# Variants of a nanobody against RNA 2',3'-cyclic phosphodiesterase

The target is RNA 2',3'-cyclic phosphodiesterase from Aquifex aeolicus.

Target sequence: MKVVRAFVGFFTSKSINEVAERIKKEVDLKIMGKWVEPQNVHMTLQFLGDITEAQAIEVIKNLQEISKKNIPFRIKYKGLGVFPDVKRPRVLWIGVSEGANKLTNLAKEVARLNAKKGIIPKNSKNFVPHVTICRIKSYDRKTLNELLRKYRTVEFGEDEVNKIALISSTLTSVGPIYTVVEEFYLGG

Starting nanobody, numbered sequentially along the chain: QVQLVESGGGMVQPGGSLRLSCAASGFNFSYYDMSWVRRAPGKGPEWVSTIDPSGEYTHYADSVKGRFTISRDNAKNTLYLQMNSLKPEDTALYYCARDMAEYPWGSQNDHWGQGTQVTVSS

Backbone model:
Amino acid sequence: MKVVRAFVGFFTSKSINEVAERIKKEVDLKIMGKWVEPQNVHMTLQFLGDITEAQAIEVIKNLQEISKKNIPFRIKYKGLGVFPDVKRPRVLWIGVSEGANKLTNLAKEVARLNAKKGIIPKNSKNFVPHVTICRIKSYDRKTLNELLRKYRTVEFGEDEVNKIALISSTLTSVGPIYTVVEEFYLGG
Amino acid sequence: QVQLVESGGGMVQPGGSLRLSCAASGFNFSYYDMSWVRRAPGKGPEWVSTIDPSGEYTHYADSVKGRFTISRDNAKNTLYLQMNSLKPEDTALYYCARDMAEYPWGSQNDHWGQGTQVTVSS
């Protein structure tokens, strides 16, 4: 069987899922790239890359175990940032203030269990909770710097993290299509 | 398993040209950004260039912009770096890497080959 491209995570609530469209309009073509559609805005806890059906089954078992050991928690979305850095901005993202440590701990547990099954070739060392809003292809440096400065302390909204999912993606000419393979509510 | 094999390096005089190739296997090459990274003697890794999955969007370090051209052939699972107007400062071991820019919290370019040596000297 051919592999599927997948990640562990969850889709964001209405509080922030349209921020990408607002920022896209504000920068008016001075930052161009693949802006994330509202229905695709999500938090990635672990990117899995290409996995087989057998690997997906093991991930699902691990997520079920993790969901039973964790209770829902609140997160607050704050600020804009880029990866890998401002000199080489490839990804524009929304950060997390409240709840960032809990997200980091959750992501570490996911990675730990999935490493035992050979799903992830390498341990994540510096997880940064973030929500991608644009994969940048070209940009005006002044515009990007002003945007990051303007939004550094802006709060975009909040979410309750109450579930985790295995999500697959299919790349199309107009962007990715995401499908929830399996999801589990925390606490239970 | 992911494998990346670089080739095309060699010795060249300043102002010369070389074309590097990187054969990729063990993953869906067309799904990933790909990068060239180099390591000069006594220095840490330096990012050189990145190309997106479609091949349409490219990015270059300031030090190589205008002289180097990254490209890819997804049908052949191959990444290229055309290097023109080479300078002694370009002397380095050149690696290709599967770029993980969206998830840089681990080792960026975690999987790269053994590299191909480029030496520019008069």

All structures and effects on binding described here are computed predictions, not laboratory measurements.

1. D33Q with N109W is predicted to be unfavorable for binding. In the starting binder, D33 of CDR1 forms salt bridges with target R90 and R135, while N109 of CDR3 has no consistent partner. The mutant cannot be placed reliably on the target. Losing an acid beside these arginines is a plausible cause, but its effect cannot be separated from that of the bulky tryptophan. The starting design remains the incumbent.

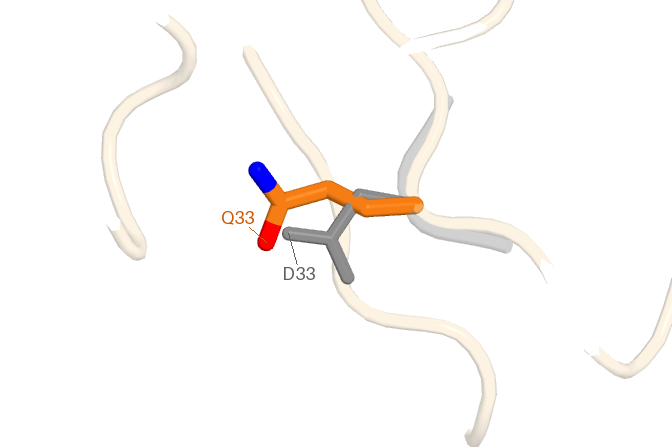
D33Q, with the old binder laid onto the new pose, the old side chain gray and the new one orange; target residues, blue in close-ups, are too distant to appear here. These views use one predicted model apiece and draw its polar contacts as dashes; the text goes by what most predictions agree on, which may be fewer bonds.

2. With Y57E introduced, the predicted affinity holds steady. The CDR2 tyrosine rests against target K137, and glutamate keeps that contact while adding a salt bridge. The binder shifts, bringing its Y32 to target D50 and its P53 to target L171, but its H59 and E102 lose hydrogen bonds to the target. These gains and losses may cancel. The mutation is not kept.

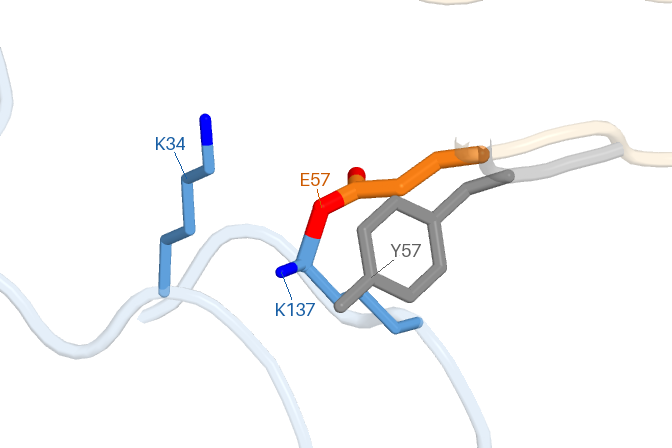
Y57E with target K34 and K137.

3. P104G with N109Y seems, in the prediction, to help binding greatly. Proline in CDR3 lies against target F83, whereas glycine makes a backbone-to-backbone hydrogen bond with target V128. Binder Y109 only grazes target R88. The pose adjusts, and binder Y31, Y57 and H59 gain packing against target D50, K34 and R90, respectively, while binder H59 and E102 give up hydrogen bonds. Glycine offers the backbone NH and flexibility that proline lacks, which may let the loop pair with the target chain, although neither mutation is tested alone. Both pass into the new incumbent.

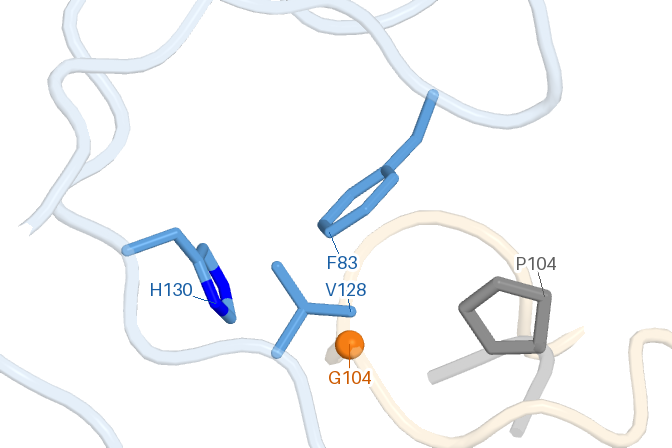
P104G with target F83, V128 and H130, the old binder laid onto the new pose.

4. The Q108M variant, set against the incumbent, is predicted to be an equivalent binder. The CDR3 glutamine touches target P84, while methionine meets target N123 in a different pose. A more hydrophobic side chain apparently trades one contact for another of similar worth, and the incumbent stands.

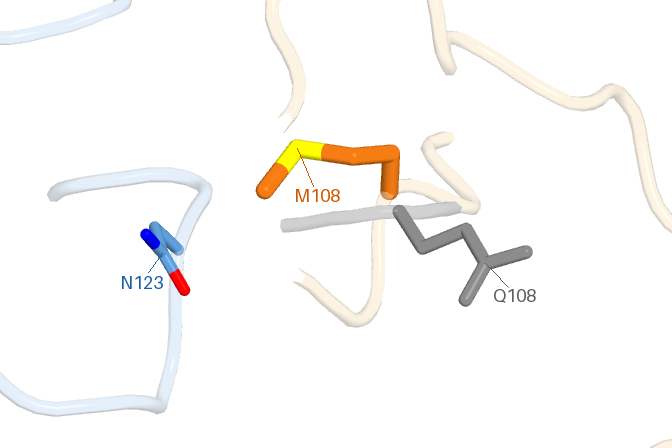
Q108M with target N123, the old binder laid onto the new pose.

5. G106H has no appreciable effect on computed binding. Histidine preserves the backbone hydrogen bond between this CDR3 position and target N126, and adds packing against target N126 and V128. Elsewhere, binder Y57 gains a hydrogen bond to target K137, while binder E102 loses its backbone bond to target H130. There seems to be room for a larger side chain but no reward for it, so glycine stays.

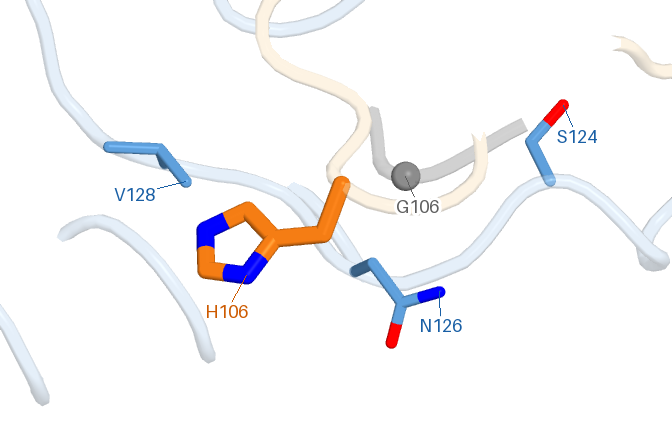
G106H with target S124, N126 and V128.

6. With T50K and G104P introduced, the predicted affinity falls sharply. In the incumbent, T50 of CDR2 sits against target R90, and binder G104 bonds to the backbone of target V128. The mutant has no dependable pose. Lysine would put a positive charge beside an arginine, and proline would remove the backbone NH and stiffen the loop. Either could account for the loss, and neither is kept.

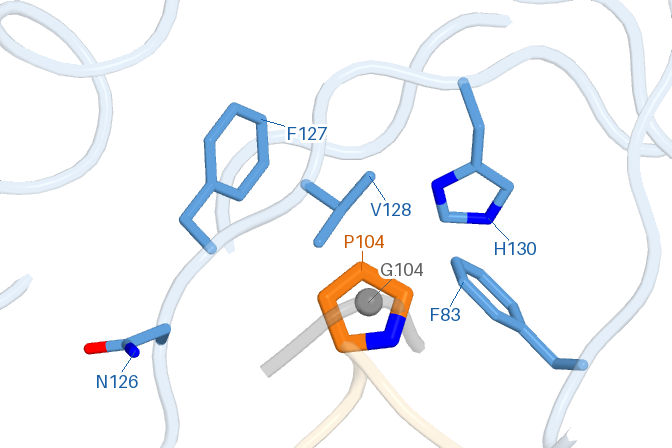
G104P with target F83, N126, F127, V128 and H130.

7. Q108E appears to help binding as modelled. The contacts do not explain this well: glutamate gives up the packing on target P84 without finding a stable partner, and binder G106 loses its backbone bond to target N126. Longer-range attraction to target R88, R90 and K125 is a possible reason, consistent with the lack of benefit from uncharged methionine. This design becomes the incumbent.

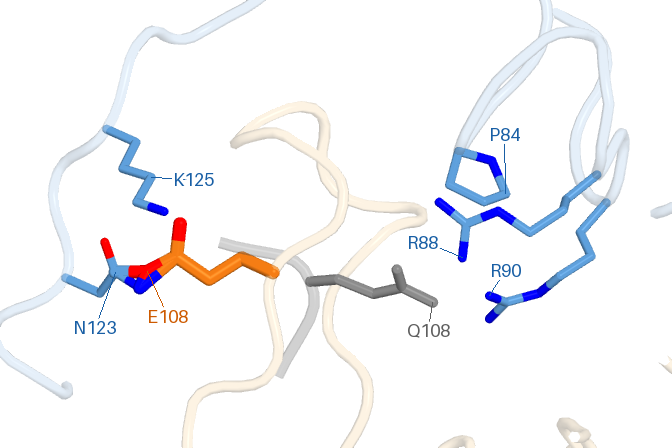
Q108E with target P84, R88, R90, N123 and K125.

8. The variant carrying Y57K and H59W is predicted to be a far weaker binder than the incumbent. Binder Y57 by now lies across target G33, K34, R135, I136 and K137 and hydrogen-bonds to the K34 backbone. Binder H59 rests on target R90 and bonds to the backbone of target I136. Lysine makes no lasting contact, while tryptophan takes up target G33, K34 and K137 in a shifted pose that costs CDR1 contacts with target R5 and D50. Loss of a well-seated ring, charge repulsion and added bulk may all contribute. The pair is dropped.

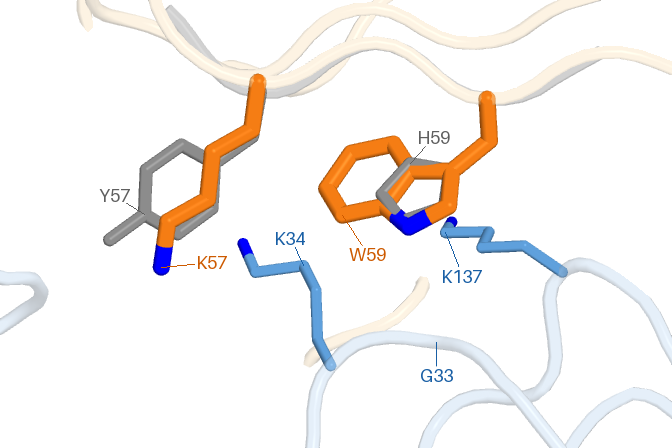
Y57K and H59W with target G33, K34 and K137, the old binder laid onto the new pose.

9. D99N is computed to be strongly unfavorable. The CDR3 aspartate forms a salt bridge with target R90, whereas asparagine finds no regular partner. The binder shifts, and its Y31 leaves target R5 and D50 for L171. Because the two side chains are nearly the same shape, the result points to the charge as the feature that matters. The incumbent keeps D99.

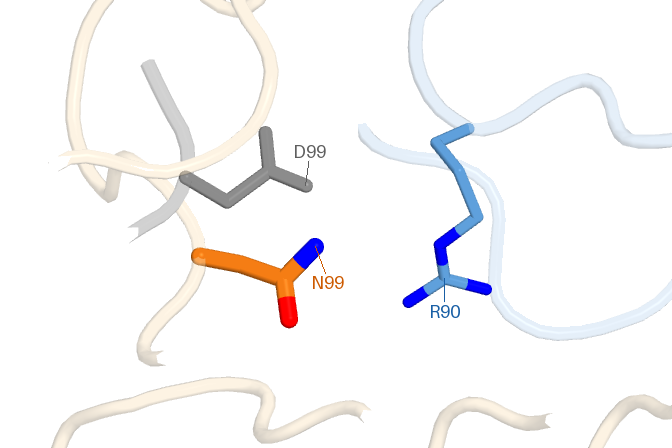
D99N with target R90.

10. With E56D introduced, the expected affinity is essentially unchanged. The CDR2 glutamate forms a salt bridge with target K137, which the shorter aspartate scarcely reaches. Binder N28, Y32 and Y57 lose hydrogen bonds, while binder G106 regains its bond to target N126. A negative charge near the lysine may suffice without a close ion pair. The incumbent is retained.

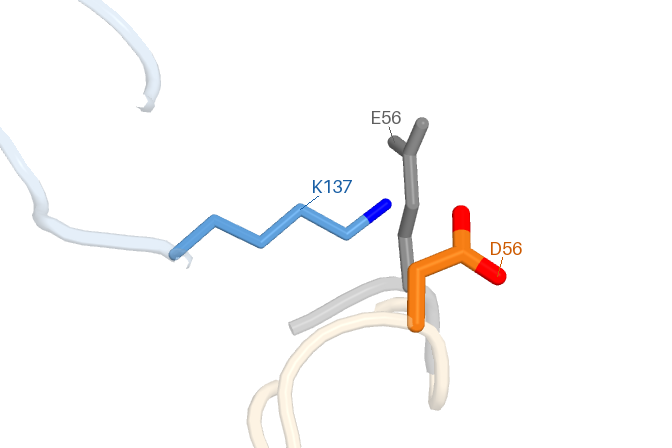
E56D with target K137.

11. E56Q seems to hurt binding in the prediction. Glutamine matches the length of glutamate but cannot form the salt bridge to target K137, and it settles on no other partner. The pose shifts, with binder Y31 moving from target R5 and D50 toward L171 and S173. Taken with E56D, this suggests that charge counts for more than reach here. E56 stays.

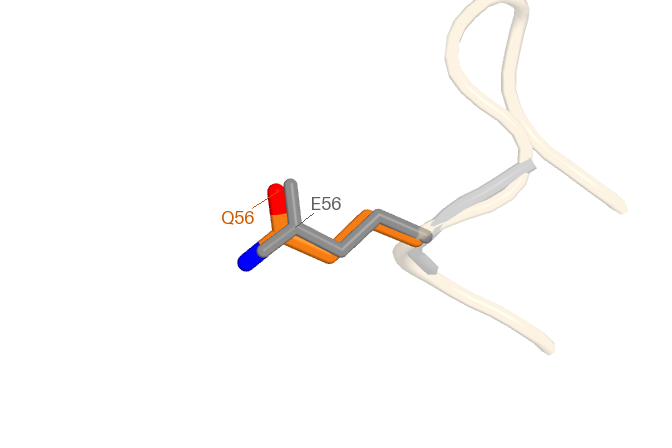
E56Q, with the old binder laid onto the new pose and no target residue near enough to draw.

12. The E102V variant, set against the incumbent, is predicted to be a much stronger binder. The CDR3 glutamate has a salt bridge to target R135 and a backbone hydrogen bond to target H130. Valine instead nestles against target F83, R90 and V91. Binder Y103 gains a hydrogen bond to target R135, as does binder Y32 to target D50. This partly hydrophobic site probably suits a compact nonpolar group better than a carboxylate, whose salt bridge may not repay the cost of shedding water. V102 is carried into the new incumbent.

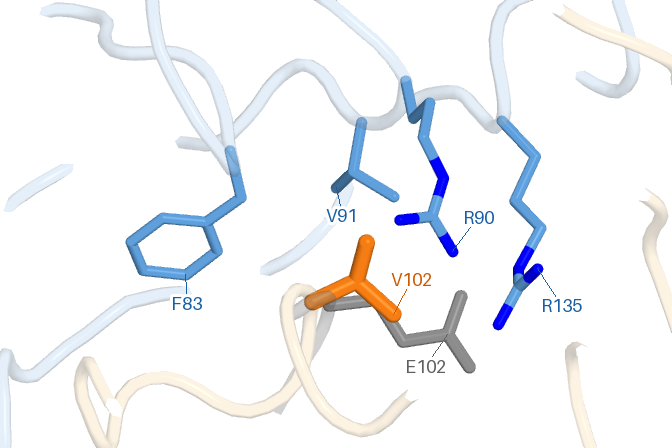
E102V with target F83, R90, V91 and R135.

13. S30I is markedly unfavorable for modelled binding. The CDR1 serine only brushes target L171, and isoleucine has no persistent contact, so direct interactions explain little. Nearby, however, binder N28 trades its backbone hydrogen bond to target D50 for a side-chain one, and binder Y31 loses its packing on target V4 and its backbone bond to target R5. The larger, branched residue may disturb the shape of the loop. Serine is retained.

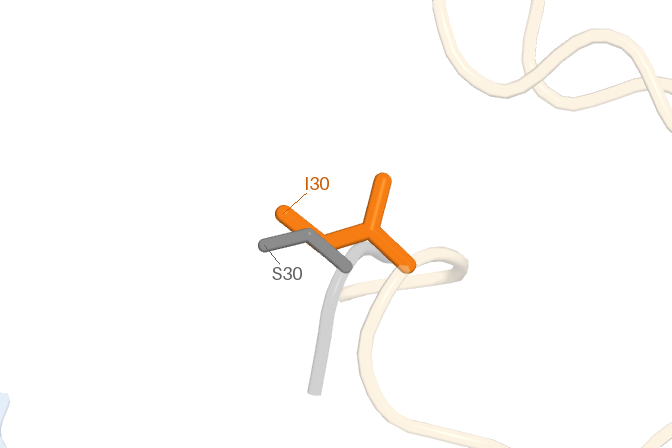
S30I, with no target residue near enough to draw.

14. With M100L and A101W introduced, the predicted affinity drops steeply. In CDR3, methionine lies against target F47, whereas leucine meets target K122. Tryptophan touches target P84, as alanine does. Binder Y31 also loses contacts with target V4, R5 and D50. The loss may reflect poorer packing on target F47, crowding by tryptophan, or both. Neither mutation is kept.

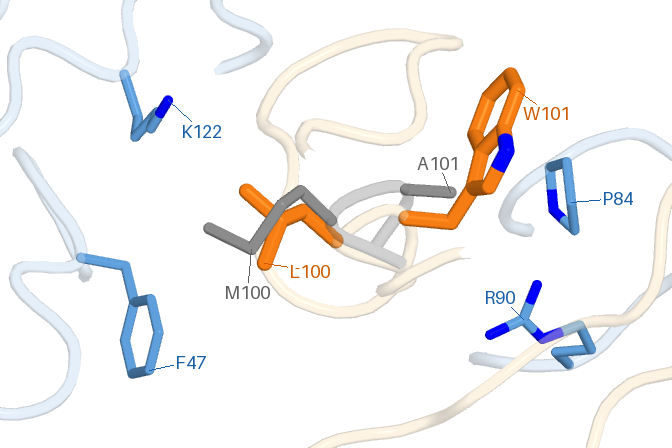
M100L and A101W with target F47, P84, R90 and K122.

The best of the series is design 12, which carries E102V, P104G, Q108E and N109Y. Its interface is modelled with confidence, and it is predicted to bind far better than the starting design.

Final sequence: QVQLVESGGGMVQPGGSLRLSCAASGFNFSYYDMSWVRRAPGKGPEWVSTIDPSGEYTHYADSVKGRFTISRDNAKNTLYLQMNSLKPEDTALYYCARDMAVYGWGSEYDHWGQGTQVTVSS

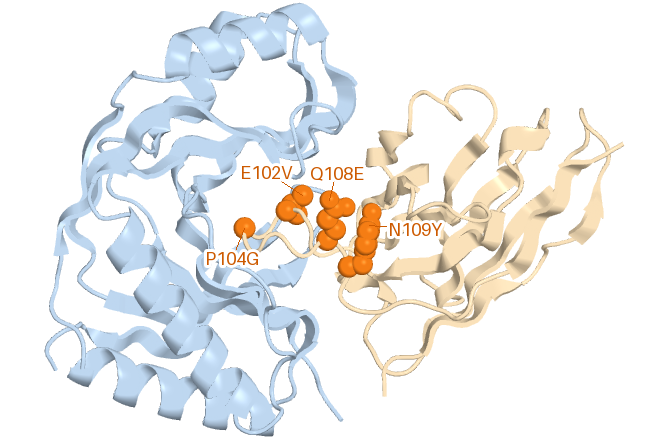
The whole final complex, with the target pale blue, the binder pale orange and the side chains that differ from the start as orange spheres.

The predictions favor a binder that meets this target's basic residues with acids. Binder D99 pairs with target R90, and binder D33 with target R90 and R135. Either acid serves at binder position 56, near target K137. Binder E108 reaches target R88 in the final complex, despite the like charge of target D85 nearby. The exception is binder position 102, where valine against target F83 and V91 is much preferred to glutamate.

Shape and backbone contacts supply the rest. The favored CDR3 has glycine at 104 paired with target V128, M100 and Y103 on target F47, a small residue at 101, and W105 against the target helix bearing A107, K108 and A111. Binder Y31 and Y32 hold the region around target D50, while the rings of binder Y57 and H59 combine packing with hydrogen bonds to the target backbone. The predictions argue against neutral amides at binder positions 56 and 99 and against isoleucine at 30. On the less certain evidence of paired mutations, they also disfavor losing the acid at 33, lysine at 50 or 57, proline at 104, leucine at 100, and tryptophan at 59, 101 or 109.